Interviewer: What surface does the binder cover?

Designer: A patch of helices and loops on a phosphopantetheine-binding protein, where acidic side chains lie near aromatic and aliphatic ones. All structures and binding effects here are computed estimates, untested by experiment.

Interviewer: The target sequence is: MSLVDEVSALWGEYLDGCEVGADDDFFALGGNSLIGIQIIDRVSQDYGVELSVRAFYLAQTPARVAELIARGRALP

The starting antibody Fv is: VH: QVQLVQSGAEVKKPGSSVKVSCKASGYTKPGYQFHWVRQAPGQGLEWMGWIIPKNGKTQYNEKFKGRVTITADKSTSTAYMELSSLRSEDTAVYYCARIEYLNFYWGQGTTVTVSS VL: DIQMTQSPSSLSASVGDRVTITCKASQNIDIVLAWYQQKPGKAPKSLISSASTLQSGVPSRFSGSGSGTDFTLTISSLQPEDFATYFCQQLGMDSQTFGQGTKVEIK

Computed backbone of the complex, before any changes:
Amino acid sequence: MSLVDEVSALWGEYLDGCEVGADDDFFALGGNSLIGIQIIDRVSQDYGVELSVRAFYLAQTPARVAELIARGRALP
Amino acid sequence: QVQLVQSGAEVKKPGSSVKVSCKASGYTKPGYQFHWVRQAPGQGLEWMGWIIPKNGKTQYNEKFKGRVTITADKSTSTAYMELSSLRSEDTAVYYCARIEYLNFYWGQGTTVTVSS
Amino acid sequence: DIQMTQSPSSLSASVGDRVTITCKASQNIDIVLAWYQQKPGKAPKSLISSASTLQSGVPSRFSGSGSGTDFTLTISSLQPEDFATYFCQQLGMDSQTFGQGTKVEIK
């Protein structure tokens, strides 16, 4: 399962089981700042990567969030 | 780019109800929110609520205290807003909108006039 | 609910002027703010998303800045088609709130 698929599934957990595509916009799907903070915390727990709130909001999609996670994992 | 087309202008009496429709065309996403916003003459924009057509989930501005009902028909890509117990201060242009990339994409607006 | 306060409520300006409009949020909204232009009888038109991201087709004389609670829309050299009302909007919470608007008029 790709990292993008994992992030999409993670989003679905917080968006009432909504089926989430790789390029679906977080806020359009019913995301908000509170849900965003919860997802950032889960990313820290699951991947050891600390996303800033701004980076998360600007990424907006599972594909772009997956890029941020992959980039963060590559750092020592 | 989604295009939103709303139903035509309405003239209503106080105490009645109005139901405005908003049809999405082009690229549509049933999991994406439709929002309703109104603007009284010479006034600012006032958010009324949203719906996710795919699952029917809604949120409303408490100001309307159960007078607003937002529904959707995902088979026709159409959202509806019904406002009941109309008062003269409900005279406004009613807009539907879709949110994408932290921005609203607006319908053309529907004028609702409430007069005796 | 987050209150959005715009200033000024209106201003008069001439073609070529630099125009600055501010928007203040009652609490931190990071960059989750949009700017719109509205002409009489028309729906709002998107100008700026995420506080500073210029929307496609919007002239480069428009710019947005700010984060947290204080935001600014700037028109570097006002053009005849820019006389309109401008609104900010916070989009970070389930409820949405708009600034009351700033009307830019011909001096």
């Amino acid at each position: 399962m790709s990292l993008v698929d994992e992030v999409s599934a993670l989003w679905g957990e917080y968006l009432d089981g909504c089926e989430v595509g790789a390029d679906d916009d977080f806020f359009a799907l019913g995301g908000n700042s509170l849900i965003g903070i919860q997802i950032i915390d889960r990313v820290s727990q699951d991947y050891g990567v600390e996303l800033s709130v701004r980076a998360f909001y600007l990424a907006q999609t599972p594909a772009r969030v997956a890029e941020l996670i992959a980039r963060g994992r590559a750092l020592p | 780019q989604v295009q939103l087309v709303q139903s035509g202008a309405e003239v209503k009496k106080p105490g009645s109800s109005v139901k405005v429709s908003c049809k999405a065309s082009g690229y549509t996403k049933p999991g994406y929110q439709f929002h309703w916003v109104r603007q009284a003459p010479g006034q600012g924009l006032e958010w009324m609520g949203w719906i996710i057509p795919k699952n029917g989930k809604t949120q409303y501005n408490e100001k309307f205290k159960g007078r607003v009902t937002i529904t959707a028909d995902k088979s026709t890509s159409t959202a509806y807003m019904e406002l009941s117990s109309l008062r003269s201060e409900d005279t406004a242009v009613y807009y539907c909108a879709r949110i994408e990339y932290l921005n609203f994409y607006w319908g053309q607006g529907t004028t609702v006039t409430v007069s005796s | 609910d987050i209150q959005m306060t715009q200033s000024p409520s209106s201003l008069s300006a001439s073609v070529g002027d630099r125009v600055t409009i501010t928007c203040k949020a009652s609490q931190n909204i990071d960059i989750v703010l949009a700017w719109y232009q509205q002409k009489p009888g028309k729906a709002p038109k998107s100008l700026i998303s995420s506080a500073s991201t210029l929307q496609s087709g919007v002239p480069s004389r428009f710019s947005g800045s700010g984060s947290g609670t204080d935001f600014t829309l700037t028109i570097s050299s006002l053009q005849p088609e820019d006389f309109a009302t401008y609104f900010c909007q916070q989009l970070g919470m389930d409820s949405q709130t708009f600034g009351q608007g700033t009307k830019v008029e011909i001096k």

How do we tell their residues apart?

Designer: Binder residues carry VH or VL, and the rest are the target's. Numbering is sequential along each chain. Each trial makes swaps in the template, the best design so far.

Interviewer: Does VH Y32D/I99T with VL S50G bind more tightly than the starting design?

Designer: No, far less tightly, by prediction. In the template, VH Tyr32 in CDR-H1 lies against Asp25, Ala28 and Leu29, while VH Ile99 in CDR-H3 meets Phe27. VL Ser50 only grazes Leu58. The variant has no reliable placement, but putting an aspartate beside Asp25 plausibly trades packing for repulsion.

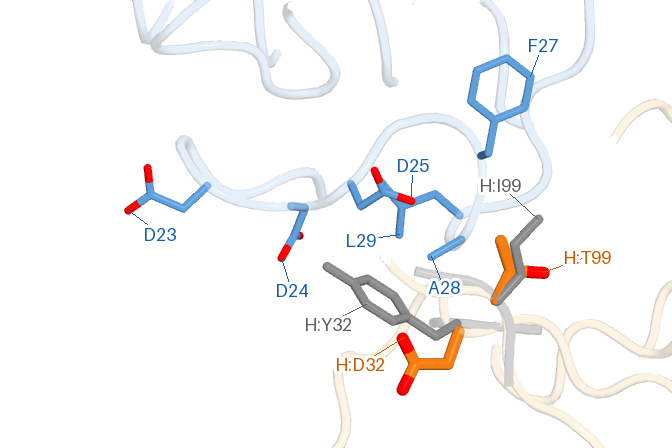
VH Y32D/I99T overlaid on the template's pose near target Asp25, Phe27 and Ala28, with old side chains gray, new ones orange and target residues blue. The close-ups each come from a single predicted structure, whose polar contacts are dashed; the text follows the consensus of the predictions, so the two can differ.

Interviewer: I'm worried VH Y32G/I52P with VL I31L might wreck binding. Should I be?

Designer: Yes, predicted binding worsens greatly, and no dependable pose emerges. Glycine removes the VH Tyr32 ring, proline replaces a CDR-H2 side chain resting on Leu29 and Gly30, and leucine reshapes a CDR-L1 contact with Arg54 and Leu58. Any of them could contribute.

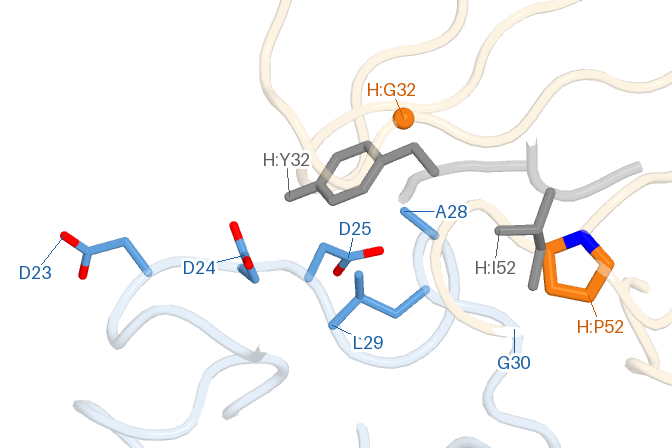
VH Y32G/I52P overlaid on the template's pose near target Asp25, Leu29 and Gly30.

Interviewer: Would VH N103S with VL V32L be a stronger or weaker candidate?

Designer: Much stronger, the prediction says, and it becomes the template. VL Val32 in CDR-L1 touches Tyr57, whereas the longer leucine reaches Phe27 too. Bridging two aromatic rings may explain the gain. VH 103 has no stable target contact either way, though an indirect effect is possible.

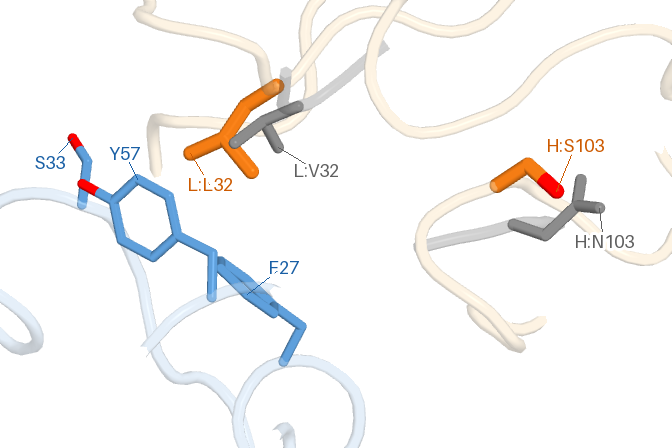
VL V32L and VH N103S with target Phe27, Ser33 and Tyr57.

Interviewer: Does VH K29F/G31K with VL G92A outperform the template?

Designer: No, they are predicted to perform alike, so the template stays. Within CDR-H1, the salt bridge to Asp24 moves from VH Lys29 to VH Lys31, so loss and gain may cancel. VL Ala92 in CDR-L3 keeps glycine's backbone hydrogen bonds to Ser33.

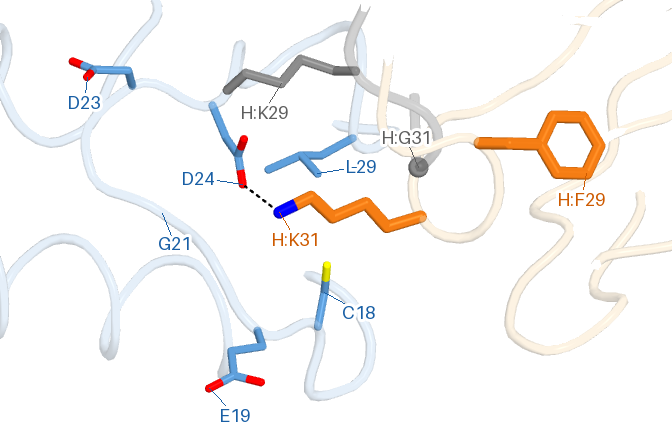
VH K29F/G31K with target Asp24 and Leu29.

Interviewer: Does VH I99G/L102W with VL S52D tighten binding?

Designer: Yes, modelled binding is tighter, and these swaps carry forward. In CDR-H3, VH Leu102 touches only Phe27, but tryptophan spans Phe26, Phe27 and Tyr57 and hydrogen-bonds to the Tyr57 backbone. VH Gly99 gives up packing, perhaps making room. VL Asp52 in CDR-L2 takes over a salt bridge to Arg54 from VL Asp30. Meanwhile VH Phe104 gains contact with Phe27, and VL Leu32 loses it.

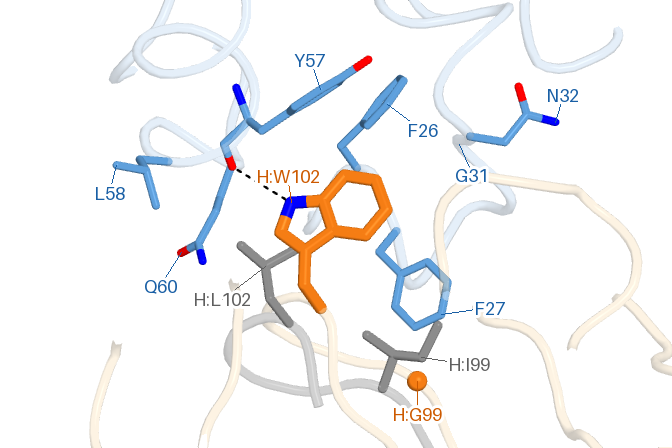
VH I99G/L102W with target Phe26, Phe27 and Tyr57.

Interviewer: Should I worry about VH W102L with VL G92A/Q96K?

Designer: Yes, binding is expected to weaken. VH Leu102 keeps Phe27 but loses Phe26 and Tyr57, which supports the case for a broad ring there. VL Ala92 retains the Ser33 bonds. However, VL Lys96 adds charge where glutamine skimmed Phe27, so the lost tryptophan may not be the only cause.

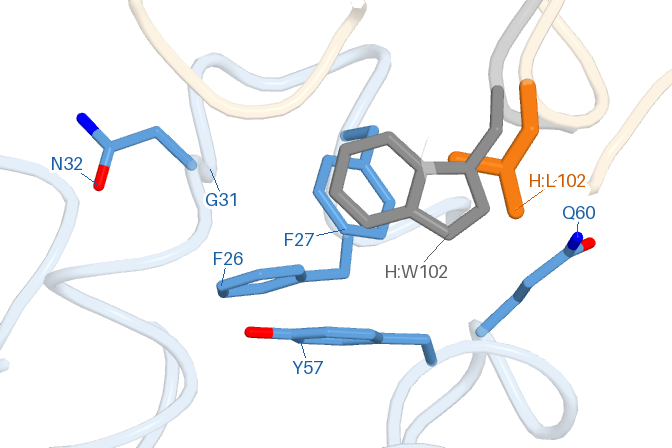
VH W102L with target Phe26, Phe27 and Tyr57.

Interviewer: Is VH G31K/K54R with VL S50K a stronger or weaker candidate?

Designer: Stronger, by prediction, and it is the new template. All three old residues make only glancing contact. Now VH Lys31 takes the Asp24 salt bridge from VH Lys29, lies along Cys18 and Leu29, and bonds to the Glu19 backbone. VH Arg54 in CDR-H2 reaches Cys18 and the Leu15 backbone. VL Lys50 in CDR-L2 rests on Leu58 and hydrogen-bonds to Gln60. Long basic side chains seem to offer both packing and polar tips, though the credit can't be divided.

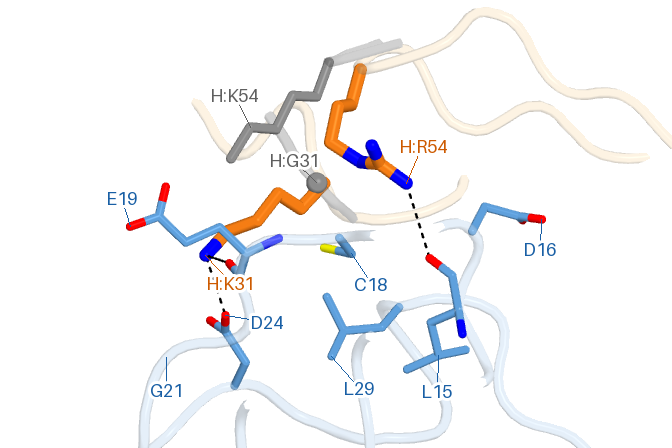
VH G31K/K54R with target Leu15, Cys18, Glu19 and Asp24.

Interviewer: Does VH Y101F with VL L91Y outdo this template?

Designer: No, computed binding is about equal, so neither swap is kept. VH 101 in CDR-H3 bonds to Asp25 through its backbone, which needs no hydroxyl. Phenylalanine adds contact with Gln60 and Thr61 without net benefit. In CDR-L3, VL Tyr91 meets Phe27 as leucine does.

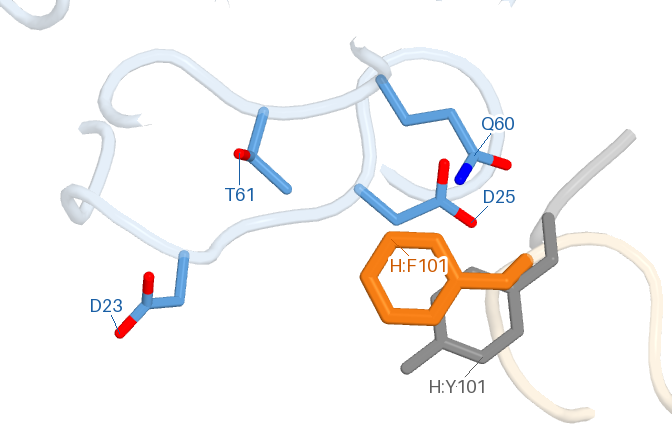
VH Y101F with target Asp25, Gln60 and Thr61.

Interviewer: Does VH N55Y/F104S with VL L91F hold the target more tightly?

Designer: No, far less tightly in the prediction. VH Tyr55 in CDR-H2 gains Cys18 and the Glu19 backbone, and VL Phe91 still meets Phe27. But serine at VH 104 loses Phe27. Removing that CDR-H3 ring probably leaves a hydrophobic gap that outweighs the additions.

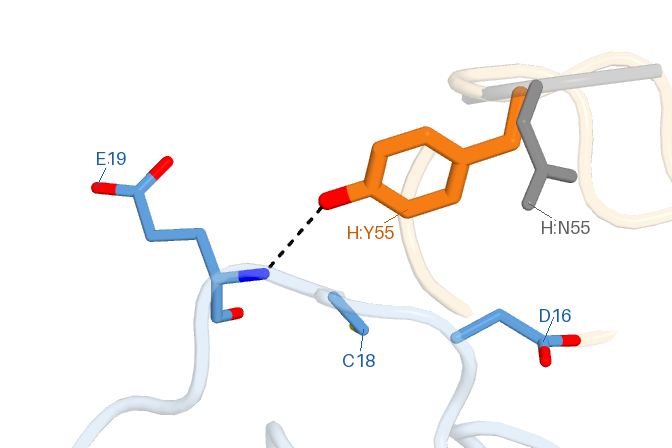
VH N55Y with target Asp16, Cys18 and Glu19.

Interviewer: Might VH Y32F/Q33Y with VL D94Y damage binding?

Designer: Yes, severely, by prediction. The template's VH Tyr32 hydrogen-bonds to Asp24 and the Asp25 backbone, VH Gln33 sits against Ala28, and VL Asp94 in CDR-L3 bonds to Asn32. Lost polar groups or crowding could be responsible, but the variant's pose is too uncertain to tell.

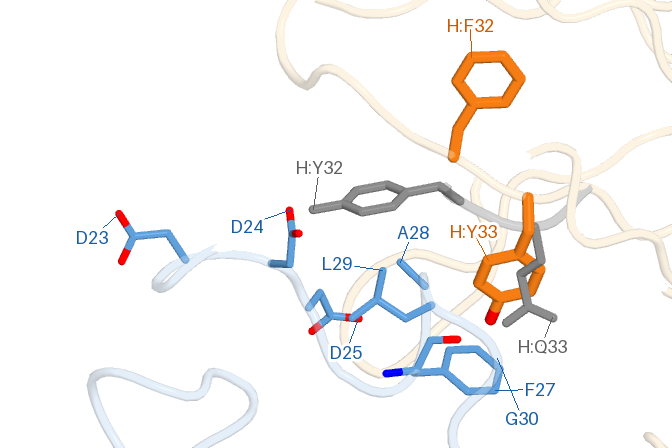
VH Y32F/Q33Y overlaid on the template's pose near target Asp24, Asp25 and Ala28.

Interviewer: Would VH N55K/S103L with VL Q96Y be stronger or weaker?

Designer: Neither; it is modelled as equivalent, and the template stands. VH Lys55 reaches the Asp16 backbone and VL Tyr96 settles against Phe27, both replacing faint contacts, while VH 103 still only brushes Phe27. Losses elsewhere, including a bond from VL Gly92 to Ser33, may offset the gains.

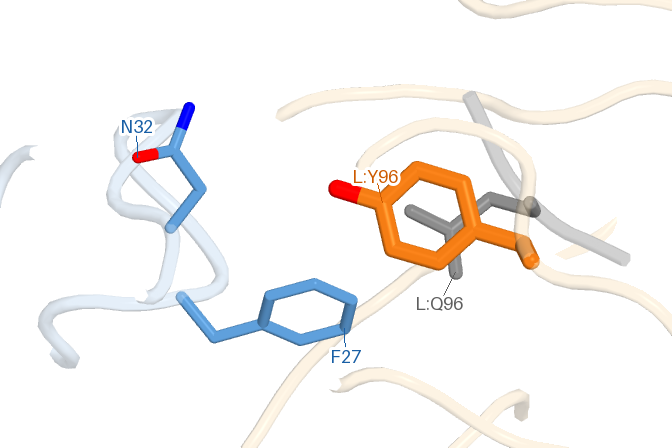
VL Q96Y with target Phe27 and Asn32.

Interviewer: Does VH Q33M with VL L32M/L91M outperform the template?

Designer: No, it is predicted to underperform badly. VH Met33 keeps the backbone bond to Ala28, and VL Met32 stays on Tyr57. But VL Met91 loses Phe27, and VH Lys57 loses its salt bridge to Asp16. Those losses, and methionine's flexibility, may matter more than the new contacts elsewhere.

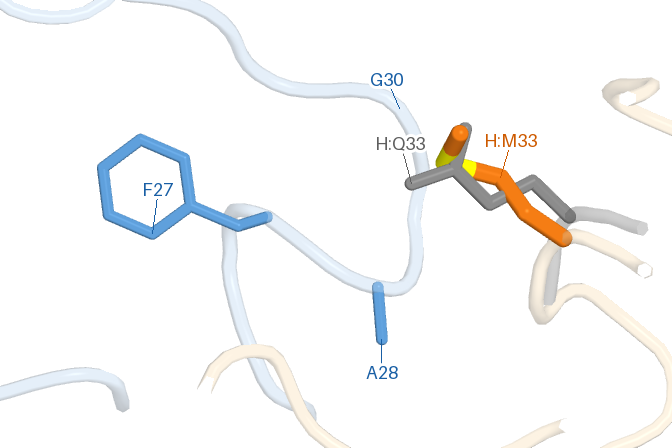
VH Q33M with target Phe27, Ala28 and Gly30.

Interviewer: Is binding tighter with VH R54K and VL I31E/K50N?

Designer: No, it is computed to be looser. VH Lys54 loses arginine's hold on Leu15 and Cys18, suggesting that charge alone isn't enough there. VL Glu31 keeps target Arg54 but gives up isoleucine's packing against Tyr57 and Leu58, and the shorter VL Asn50 no longer bonds to Gln60.

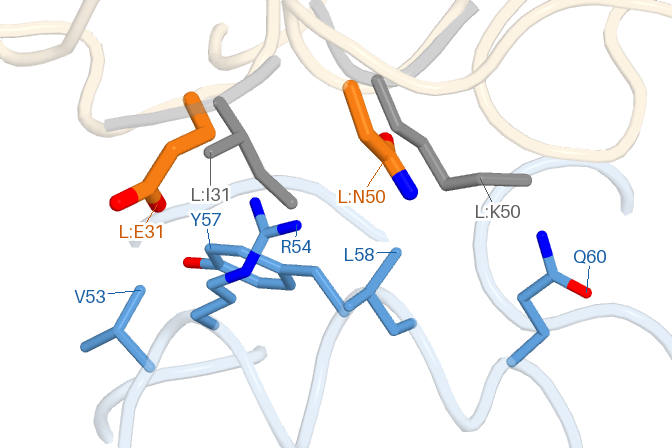
VL I31E/K50N with target Arg54, Tyr57, Leu58 and Gln60.

Interviewer: Should VL L32P/G92T worry me?

Designer: Yes, binding is predicted to worsen, though the direct contacts don't explain it. VL Pro32 still touches Tyr57, and VL Thr92 keeps the Ser33 bonds. Nearby VL Asp30 loses its salt bridge to target Arg54, so proline may be distorting CDR-L1.

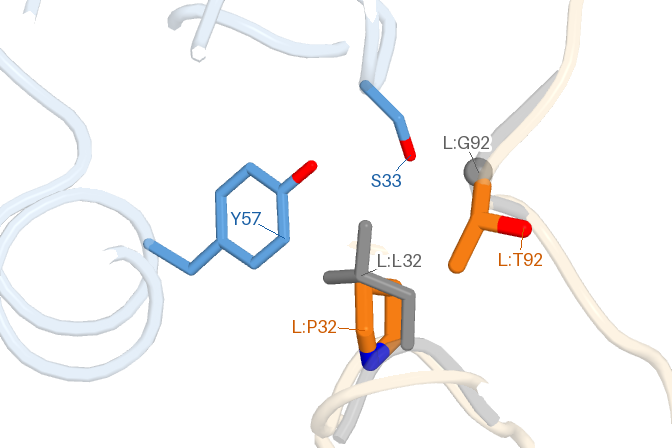
VL L32P/G92T with target Ser33 and Tyr57.

Interviewer: Would VH E100I/F104Y with VL D30R make a stronger or weaker candidate?

Designer: Far weaker, by prediction, with no trustworthy pose. In the template, VH Glu100 in CDR-H3 lies against Asp25 and Ala28, VH Phe104 meets Phe27, and VL Asp30 pairs with target Arg54. Reversing that charge probably causes repulsion, though the VH swaps could also disturb packing.

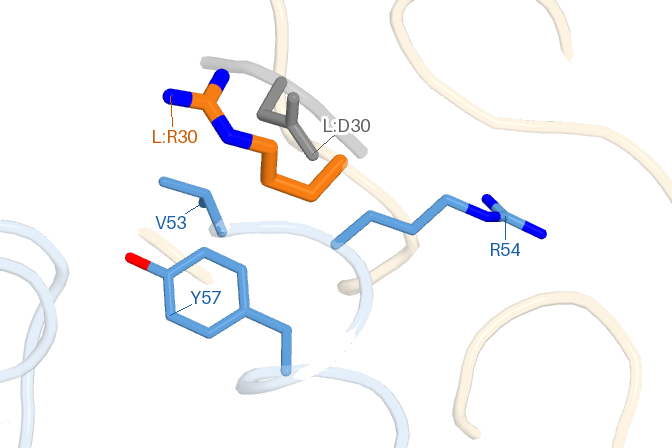
VL D30R overlaid on the template's pose near target Val53, Arg54 and Tyr57.

Interviewer: Which design is best overall?

Designer: The one carrying VH G31K/K54R/I99G/L102W/N103S and VL V32L/S50K/S52D. It is predicted to bind far better than the start, with a confidently modelled interface.

Its sequence is: VH: QVQLVQSGAEVKKPGSSVKVSCKASGYTKPKYQFHWVRQAPGQGLEWMGWIIPRNGKTQYNEKFKGRVTITADKSTSTAYMELSSLRSEDTAVYYCARGEYWSFYWGQGTTVTVSS VL: DIQMTQSPSSLSASVGDRVTITCKASQNIDILLAWYQQKPGKAPKSLISKADTLQSGVPSRFSGSGSGTDFTLTISSLQPEDFATYFCQQLGMDSQTFGQGTKVEIK

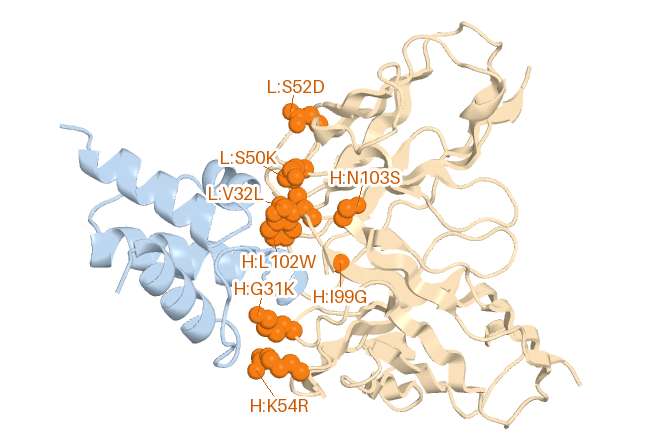
The final complex, with the target pale blue, the binder pale orange and side chains that differ from the start as orange spheres.

Interviewer: What does this target want from a binder?

Designer: The swaps come in groups, so individual roles are inferred. The predictions favor hydrophobic cover over Phe26, Phe27, Tyr57 and Leu58: tryptophan at VH 102, phenylalanine at VH 104, and branched aliphatic side chains at VL 31, 32 and 91, with tyrosine also tolerated at VL 91.

Around that core, they favor VH Tyr32 and VH Gln33 against Ala28, and long basic side chains at VH 31, 54 and 57 facing the acidic loop from Leu15 to Asp25. VL Asp30 complements target Arg54, VL Lys50 reaches Gln60, and CDR-L3 supplies hydrogen bonds to Asn32 and Ser33.

They disfavor designs that shrink the rings at VH 32, 102 or 104, put proline in the contact loops, or set a positive charge against target Arg54. Extra contacts at the rim seem unlikely to repay lost packing around Phe27.